The target is a DUF1643 domain-containing protein from Exiguobacterium.

Target sequence: MTQPDRSSLTIEESSIRVQTTFDEAKTKRYLRSYIFDDVTDGAHIAALIYTPRTTDAFLSGTTTQRAYNLMKKHVEGPIKQYDIISLMPDLLVSEDLPFAQASFDELNYEFIEETLRRVKETNGVVLCGWGSPGRLMHHLPAYEKLFDQYADILYCSGITSKGEPNHLRLTVDDSPMITYPDMKLKAKKLKRK

Starting minibinder sequence: MSIFDQLIEGMKEAHRKMAAGEINYEEFMDEVQDVILSFDLTPNQKVVLVRMHHMIAVKMKGKTDDEQEKIIEEAGKNKEIRDAFDKGA

The two are predicted to dock like this:
């Protein structure tokens, strides 16, 4: 019985460091980062979703992977970091109603702003995918102002009947990268009808 | 009738439709958001309402029609939610 020959094989090695930032009680997730430590110079990219869906520390779902693949095709050069940020940081892990804070989450806003800045500084892109449920949060004055400021790095893979970015779960390999200004223009046309 | 009570009343049809299976979650959230946007609310009040409906949707998952109705009524009467809404004004 002949052993397979391994002398012609090539080993490619890579590593990914995963960081997730929660509040103390783990009722909110502010940031999930996939950091490619072997990349010295590279783009930061991000997916901006409605709310976090899982506390899983490491494994990404197919939605997160498809969003990464779409953005990677749009960015030149290697990816240094991939962030997941949310319009609302609340986790879907409790049946209790935690209304101890009745205000706009300023810390969550800071994480979004910092991520957008890093993406812009490194010529990356942000894929928006909060869906129709994110409509009200998207149109809060603070978010409208922030997203207008960073409009040149914001994209979506499709547009809902209410003019919002399609949820990331609808992203496929050949989805478009629609610019945020184009999304807003199309949304205005929907409201006129 | 308080603004909060008017908001809860205005949302009852959307809740009924979702409990009956006539609309899905995304259609439900669109109807709820339409009601919220029909009032001149502060950003903080809007956040309170979004968090409330988010938690209602979580609690309603896998529940019977009767249980879903009770969850909505309990949320509408919840002192912590109402106080947060008033504080957000």
């Amino acid at each position: 019985m002949t052993q397979p020959d391994r002398s012609s094989l090539t080993i490619e090695e890579s590593s990914i460091r995963v960081q997730t930032t929660f509040d103390e009680a783990k009722t909110k997730r502010y940031l999930r980062s996939y950091i490619f430590d072997d990349v010295t110079d590279g783009a930061h990219i991000a997916a901006l979703i409605y709310t976090p869906r899982t506390t899983d520390a490491f494994l990404s779902g197919t939605t997160t992977q498809r969003a990464y693949n779409l953005m990677k095709k749009h960015v030149e050069g290697p990816i240094k970091q991939y962030d997941i940020i949310s319009l609302m940081p609340d986790l879907l892990v409790s049946e209790d109603l935690p209304f101890a804070q009745a205000s706009f989450d300023e810390l969550n806003y800071e994480f979004i702003e910092e991520t957008l800045r890093r993406v812009k500084e490194t010529n990356g892109v942000v894929l928006c995918g909060w869906g129709s449920p994110g409509r009200l949060m998207h149109h809060l004055p603070a978010y409208e102002k922030l997203f207008d400021q960073y409009a040149d790095i914001l994209y979506c893979s499709g547009i809902t009947s209410k003019g919002e970015p399609n949820h990331l779960r609808l992203t496929v390999d050949d989805s478009p990268m629609i610019t945020y200004p184009d999304m807003k223009l199309k949304a205005k046309k929907l409201k006129r009808k | 009738m308080s603004i909060f009570d008017q908001l809860i009343e205005g949302m009852k049809e959307a809740h009924r439709k979702m409990a009956a299976g006539e609309i899905n979650y995304e259609e439900f959230m669109d109807e709820v958001q339409d009601v919220i946007l029909s009032f001149d609310l502060t950003p903080n009040q809007k956040v309170v309402l979004v968090r409330m409906h988010h938690m209602i949707a979580v609690k309603m998952k896998g529940k019977t029609d009767d249980e879903q109705e009770k969850i909505i009524e309990e949320a509408g009467k919840n002192k912590e939610i109402r106080d947060a809404f008033d504080k957000g004004a």

All structures and binding outcomes here are computed, not measured.

## Mutant 1: V48E

Binder V48, on helix 3, rests against target A102. What does glutamate do in its place?

Prediction: Computed binding drops sharply, and the starting design remains the parent. No reliable binding pose emerges, so contacts cannot explain the loss, though burying a charge beside alanine may be costly.

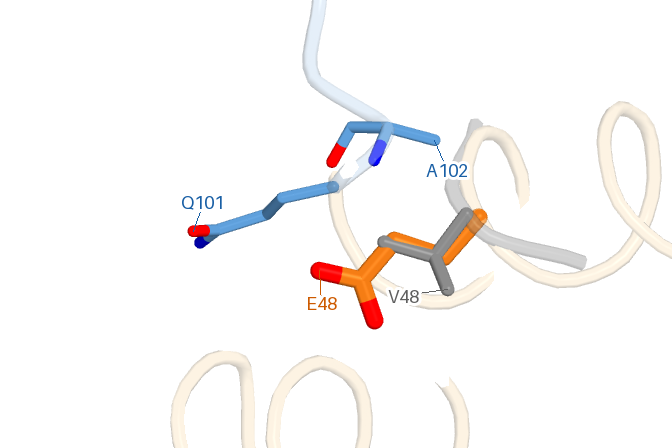
V48E near target Q101 and A102, with the old side chain gray, the new one orange and target residues blue. These views use one predicted model apiece and draw its polar contacts as dashes; the discussion ignores those that don't recur across predictions.

## Mutant 2: R51Y

Binder R51, on helix 3, forms a salt bridge with target D90, touches M88 and F99, and lies near the target's positively charged K28. How does tyrosine compare?

Prediction: Predicted binding is much stronger, and this mutant becomes the parent. Y51 hydrogen-bonds to target D90 and nestles against L92, L97, P98, F99 and A102. Its ring probably suits this largely nonpolar loop, while its hydroxyl satisfies D90 without repelling K28.

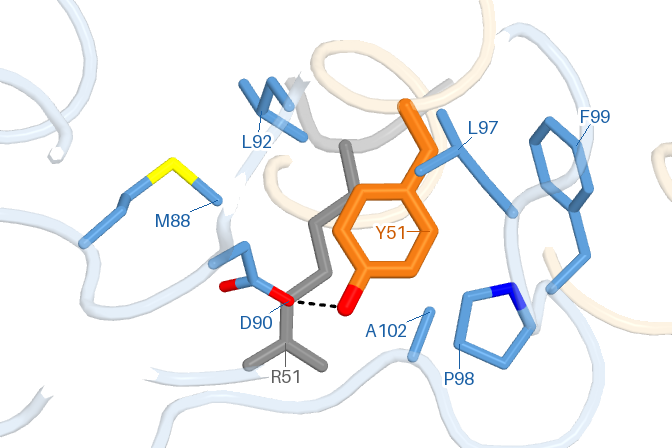
R51Y among target D90, L92, L97 and F99.

## Mutant 3: N44H+V48M

Binder N44 touches target S103 and hydrogen-bonds to the F104 backbone, while binder V48 now meets target F99. What if both helix 3 residues change?

Prediction: Computed binding falls steeply, so neither substitution is kept. H44 only grazes target A102, M48 still meets target F99, and binder P43 loses target F104 and L140. The missing backbone hydrogen bond may matter, but the two effects cannot be separated.

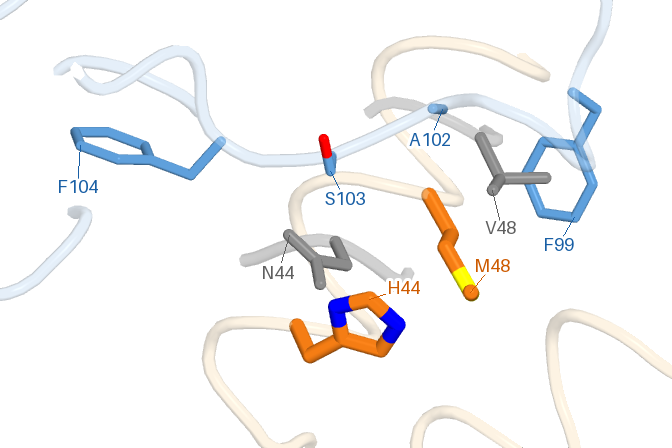
N44H+V48M with target F99, A102, S103 and F104.

## Mutant 4: V47H

Binder V47 sits against target A102 and S103. How does histidine fare here?

Prediction: Predicted binding is far weaker, and valine stays. H47 hydrogen-bonds to the target backbone at S103 and F104 and reaches M137, while binder K87 loses its bond to the target A100 backbone. The new contacts may not repay the cost of burying a larger, polar ring.

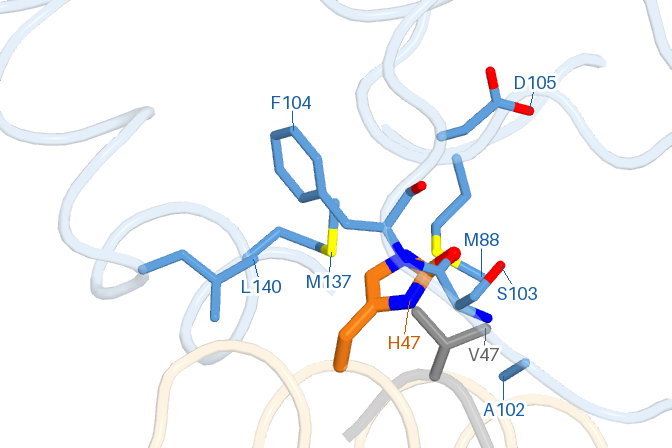
V47H beside target S103, F104 and M137.

## Mutant 5: K46E

Binder K46, on helix 3, lies against target L136 and L140. What follows from reversing its charge?

Prediction: Computed binding goes down a long way, and the parent stands. The complex cannot be modelled with confidence. Plausibly, lysine's long hydrocarbon stem suits the leucines, whereas glutamate brings its charge too close to them.

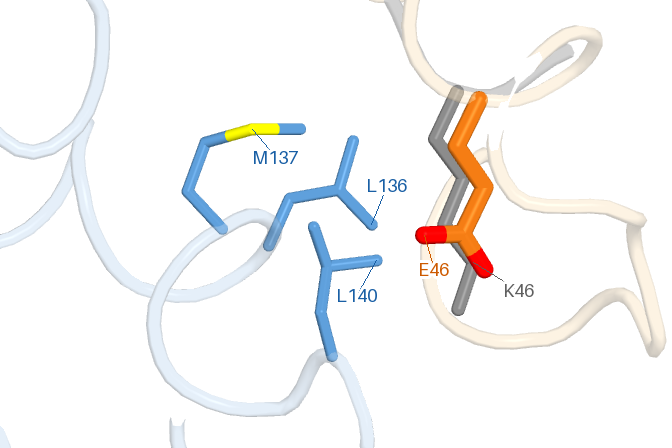
K46E laid onto the parent's pose, near target L136, M137 and L140.

## Mutant 6: H54L

Binder H54, on helix 3, hydrogen-bonds to the target backbone at L92 and S94 and touches L92 and L97. What happens with leucine?

Prediction: Predicted binding is weaker, so histidine stays. L54 touches only target L92, and binder Y51 loses its contact with that residue. Leucine's side chain cannot hydrogen-bond to the loop, which is the likely cost.

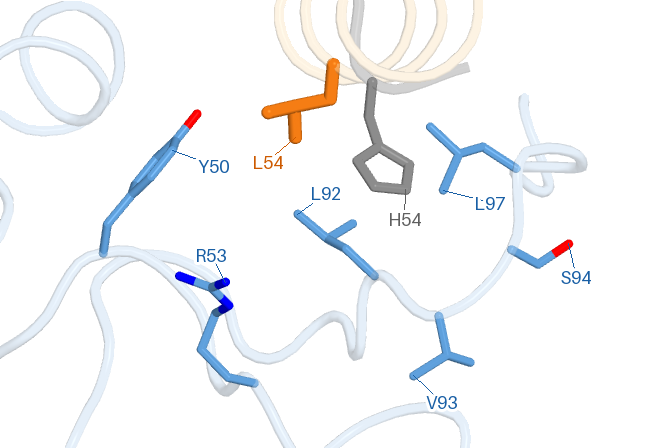
H54L near target L92, S94 and L97.

## Mutant 7: L37Y

Binder L37, on helix 2, meets target L136. What does tyrosine change?

Prediction: Computed binding holds about level, and the substitution is not kept. Y37 spans target R135, L136 and H139, but binder D30 and Q33 lose their hydrogen bonds to target S132. These gains and losses may cancel.

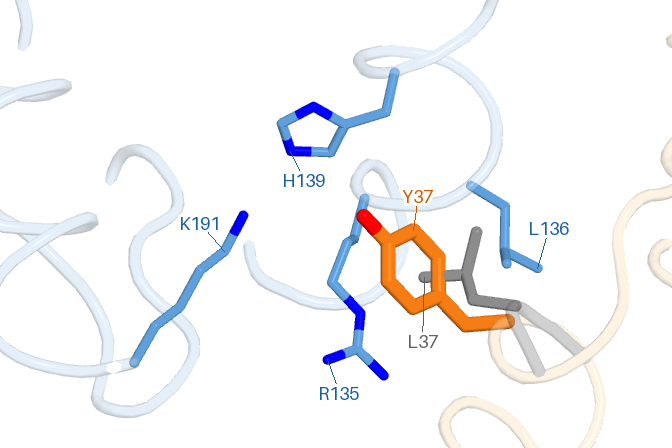
L37Y with target R135, L136 and H139.

## Mutant 8: Y51V

Binder Y51 hydrogen-bonds to target D90 and contacts L92, L97, P98, F99 and A102. How does valine perform there?

Prediction: Predicted binding is much weaker, and the parent keeps tyrosine. V51 reaches only target L97 and F99. It is probably too small to fill the site, and it offers D90 no partner.

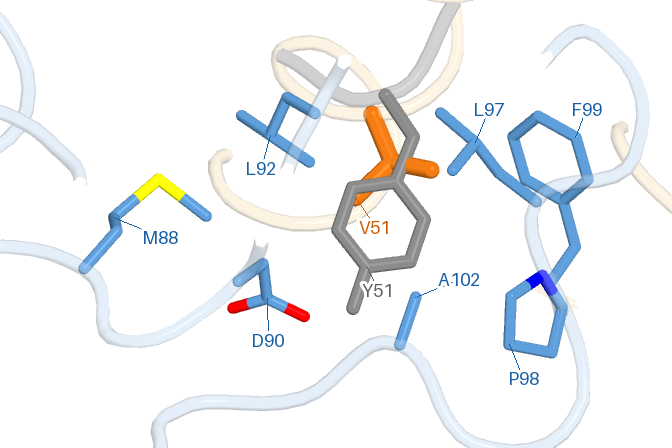
Y51V among target D90, L97 and F99.

## Mutant 9: E80M

Binder E80, on helix 5, leans on target F99. What is the effect of methionine?

Prediction: There is little change in computed binding, so E80 remains. M80 touches the same target ring, suggesting that this contact depends little on charge.

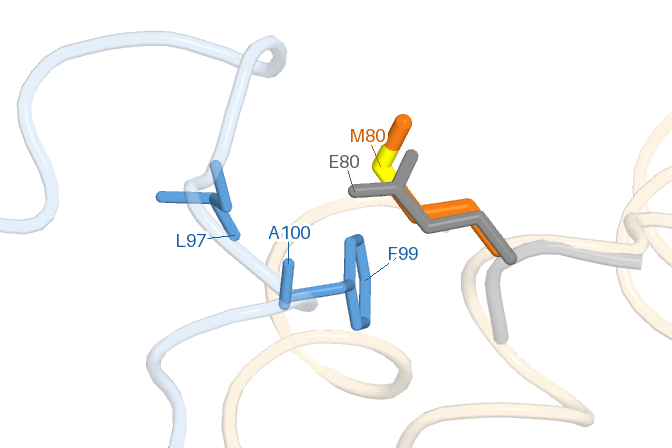
E80M near target L97, F99 and A100.

## Mutant 10: H54N

Binder H54 bonds to the target backbone at L92 and S94 and also touches L97. What if it becomes asparagine?

Prediction: Predicted binding is about the same, and the parent is retained. N54 loses target S94 and L97 but still touches L92 and hydrogen-bonds to its backbone. Leucine lacks that bond, so it may be the one that matters.

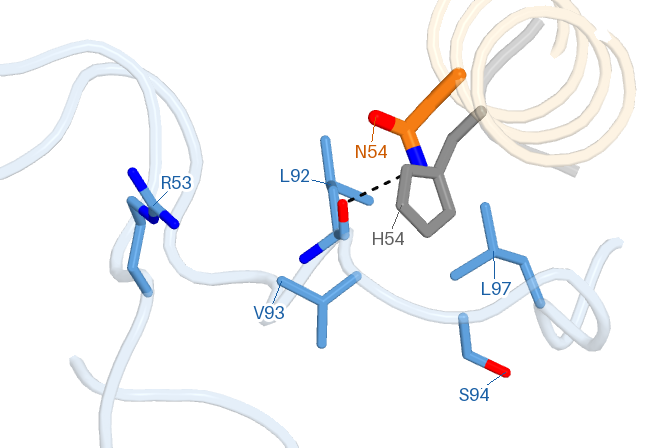
H54N beside target L92, S94 and L97.

## Mutant 11: Y51K

Binder Y51 sets its ring against the target loop around L97 and F99 while bonding to D90. How does lysine compare?

Prediction: Computed binding goes down, so tyrosine stays. K51 forms a salt bridge with target D90, hydrogen-bonds to the P98 backbone and touches M88, L92, L97 and F99. As with arginine, a flexible, charged chain seems to fit these nonpolar surroundings less well than the ring.

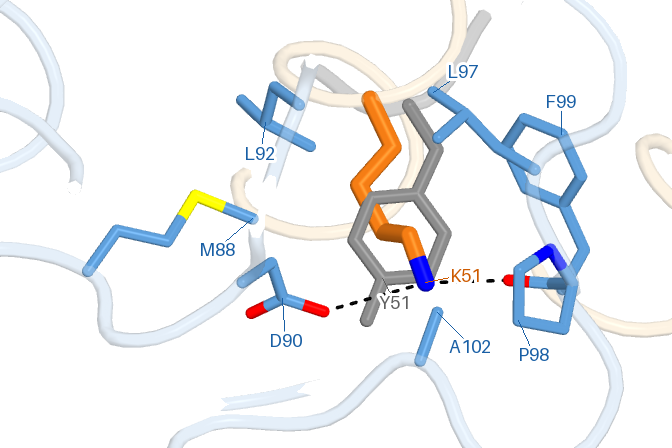
Y51K with target M88, D90, P98 and F99.

## Mutant 12: K59E+A84L

Binder K59, on helix 3, touches target E95, and binder A84, on helix 5, touches target F99. What do these substitutions do together?

Prediction: The pair makes predicted binding far weaker and is dropped. E59 has no lasting target contact, L84 meets target A100 instead of F99, and binder Y51 loses target P98. Repulsion from E95 or crowding by leucine could be responsible, but neither is tested alone.

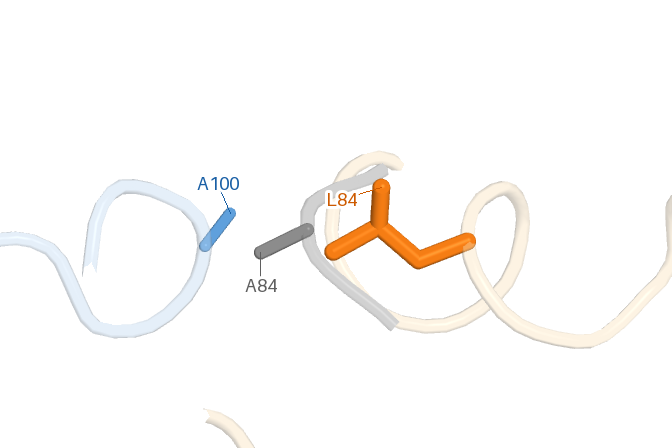
A84L near target A100, with the parent laid onto the mutant's pose.

## Mutant 13: H53L+K59R

On binder helix 3, H53 makes no consistent target contact and K59 touches target E95. What comes of changing both?

Prediction: Computed binding goes up, making this mutant the parent. R59 forms a salt bridge with target E95, while binder L53 brushes target L136 and binder V50 gains contact with it. Either the charge pair or the added nonpolar contact could explain the gain.

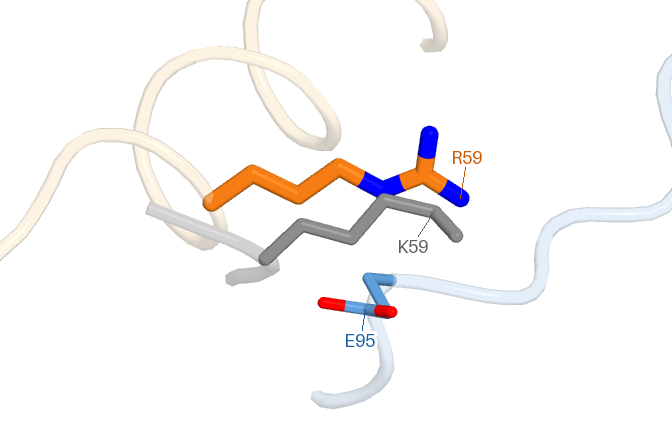
K59R beside target E95.

## Mutant 14: K46M

In this parent, binder K46 touches target L140. How does methionine fare?

Prediction: Predicted binding is stronger, and the substitution is carried forward. M46 contacts target L136 and L140, and binder V47 and V50 now reach target M137. An uncharged chain likely suits this hydrophobic patch, consistent with the result for glutamate.

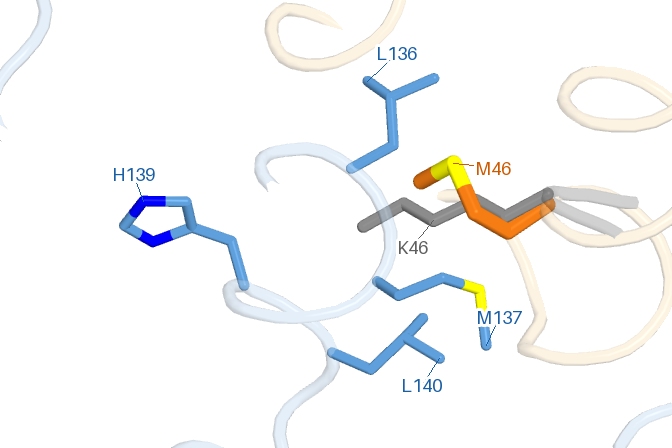
K46M among target L136, M137 and L140.

## Mutant 15: R59K

Binder R59 holds a salt bridge with target E95. What happens when lysine returns?

Prediction: Computed binding hardly moves, and the parent keeps arginine. K59 touches target E95 without the salt bridge, so that bridge appears to add little. This hints that H53L matters in mutant 13, although it is never tested alone.

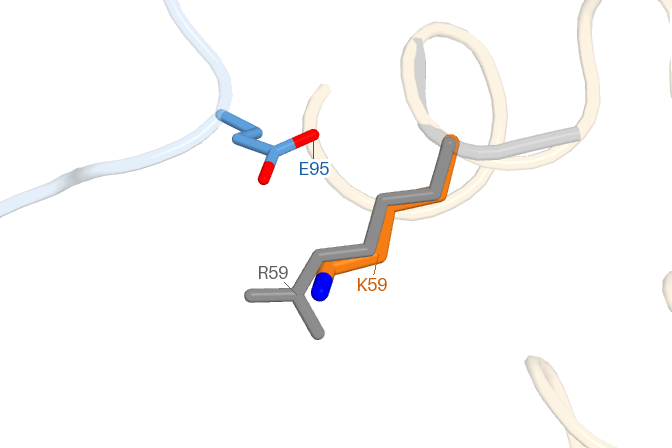
R59K beside target E95.

## Mutant 16: D30E+I36M

Binder D30 hydrogen-bonds to target S161 and touches K162, while binder I36 meets target L136. What do longer side chains do at these helix 2 positions?

Prediction: Predicted binding is essentially unchanged, and neither substitution is kept. Both residues retain their contacts. Binder Q33 and the E30 backbone gain hydrogen bonds to target R135, while binder L37 loses target H139, perhaps an even trade.

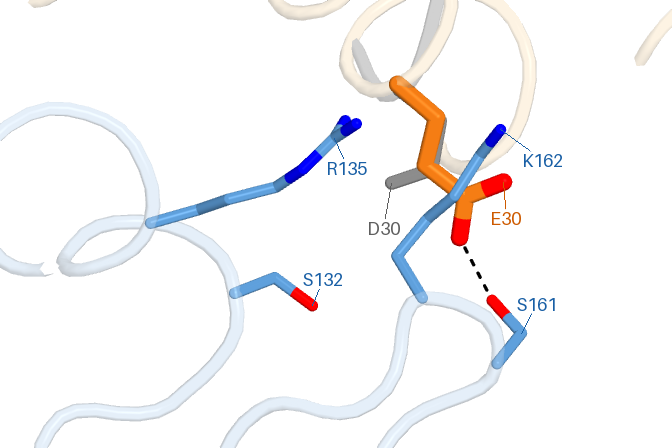
D30E with target S132, R135, S161 and K162.

## Which design ranks highest?

Mutant 14, carrying K46M+R51Y+H53L+K59R, has far stronger predicted binding than the start and a confidently modelled interface.

Final sequence: MSIFDQLIEGMKEAHRKMAAGEINYEEFMDEVQDVILSFDLTPNQMVVLVYMLHMIAVRMKGKTDDEQEKIIEEAGKNKEIRDAFDKGA

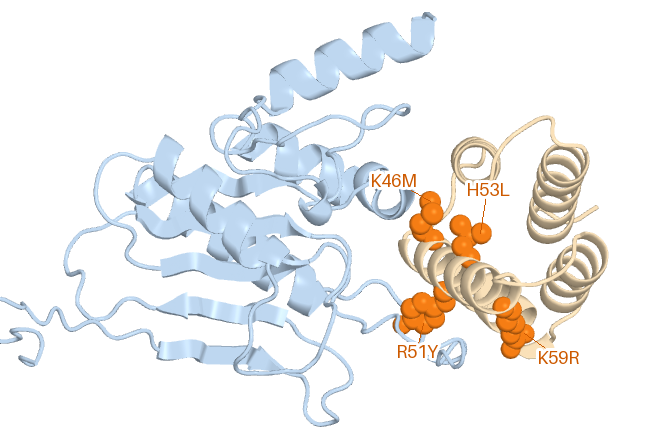
The final complex, with the target pale blue, the binder pale orange and side chains that differ from the start as orange spheres.

## What does this target want from a binder?

The predictions favor an interface centered on binder helix 3. Position 51 does best with tyrosine, which both covers the target loop around F99 and hydrogen-bonds to D90. Methionine at binder position 46 and valines at 47 and 50 cover the target patch of L136, M137 and L140. Binder position 54 favors histidine or asparagine, either of which bonds to the target L92 backbone.

Around this core, binder N44 and Q33 bond to the target backbone, and binder D34 pairs with target R135 and K162. Binder positions 30, 36, 37 and 80 tolerate the substitutions tried, and with leucine at 53, either lysine or arginine serves at 59.

The predictions argue against glutamate at binder positions 46 or 48, histidine at 47, leucine at 54, and valine or a positive charge at 51, as well as the pairs N44H+V48M and K59E+A84L.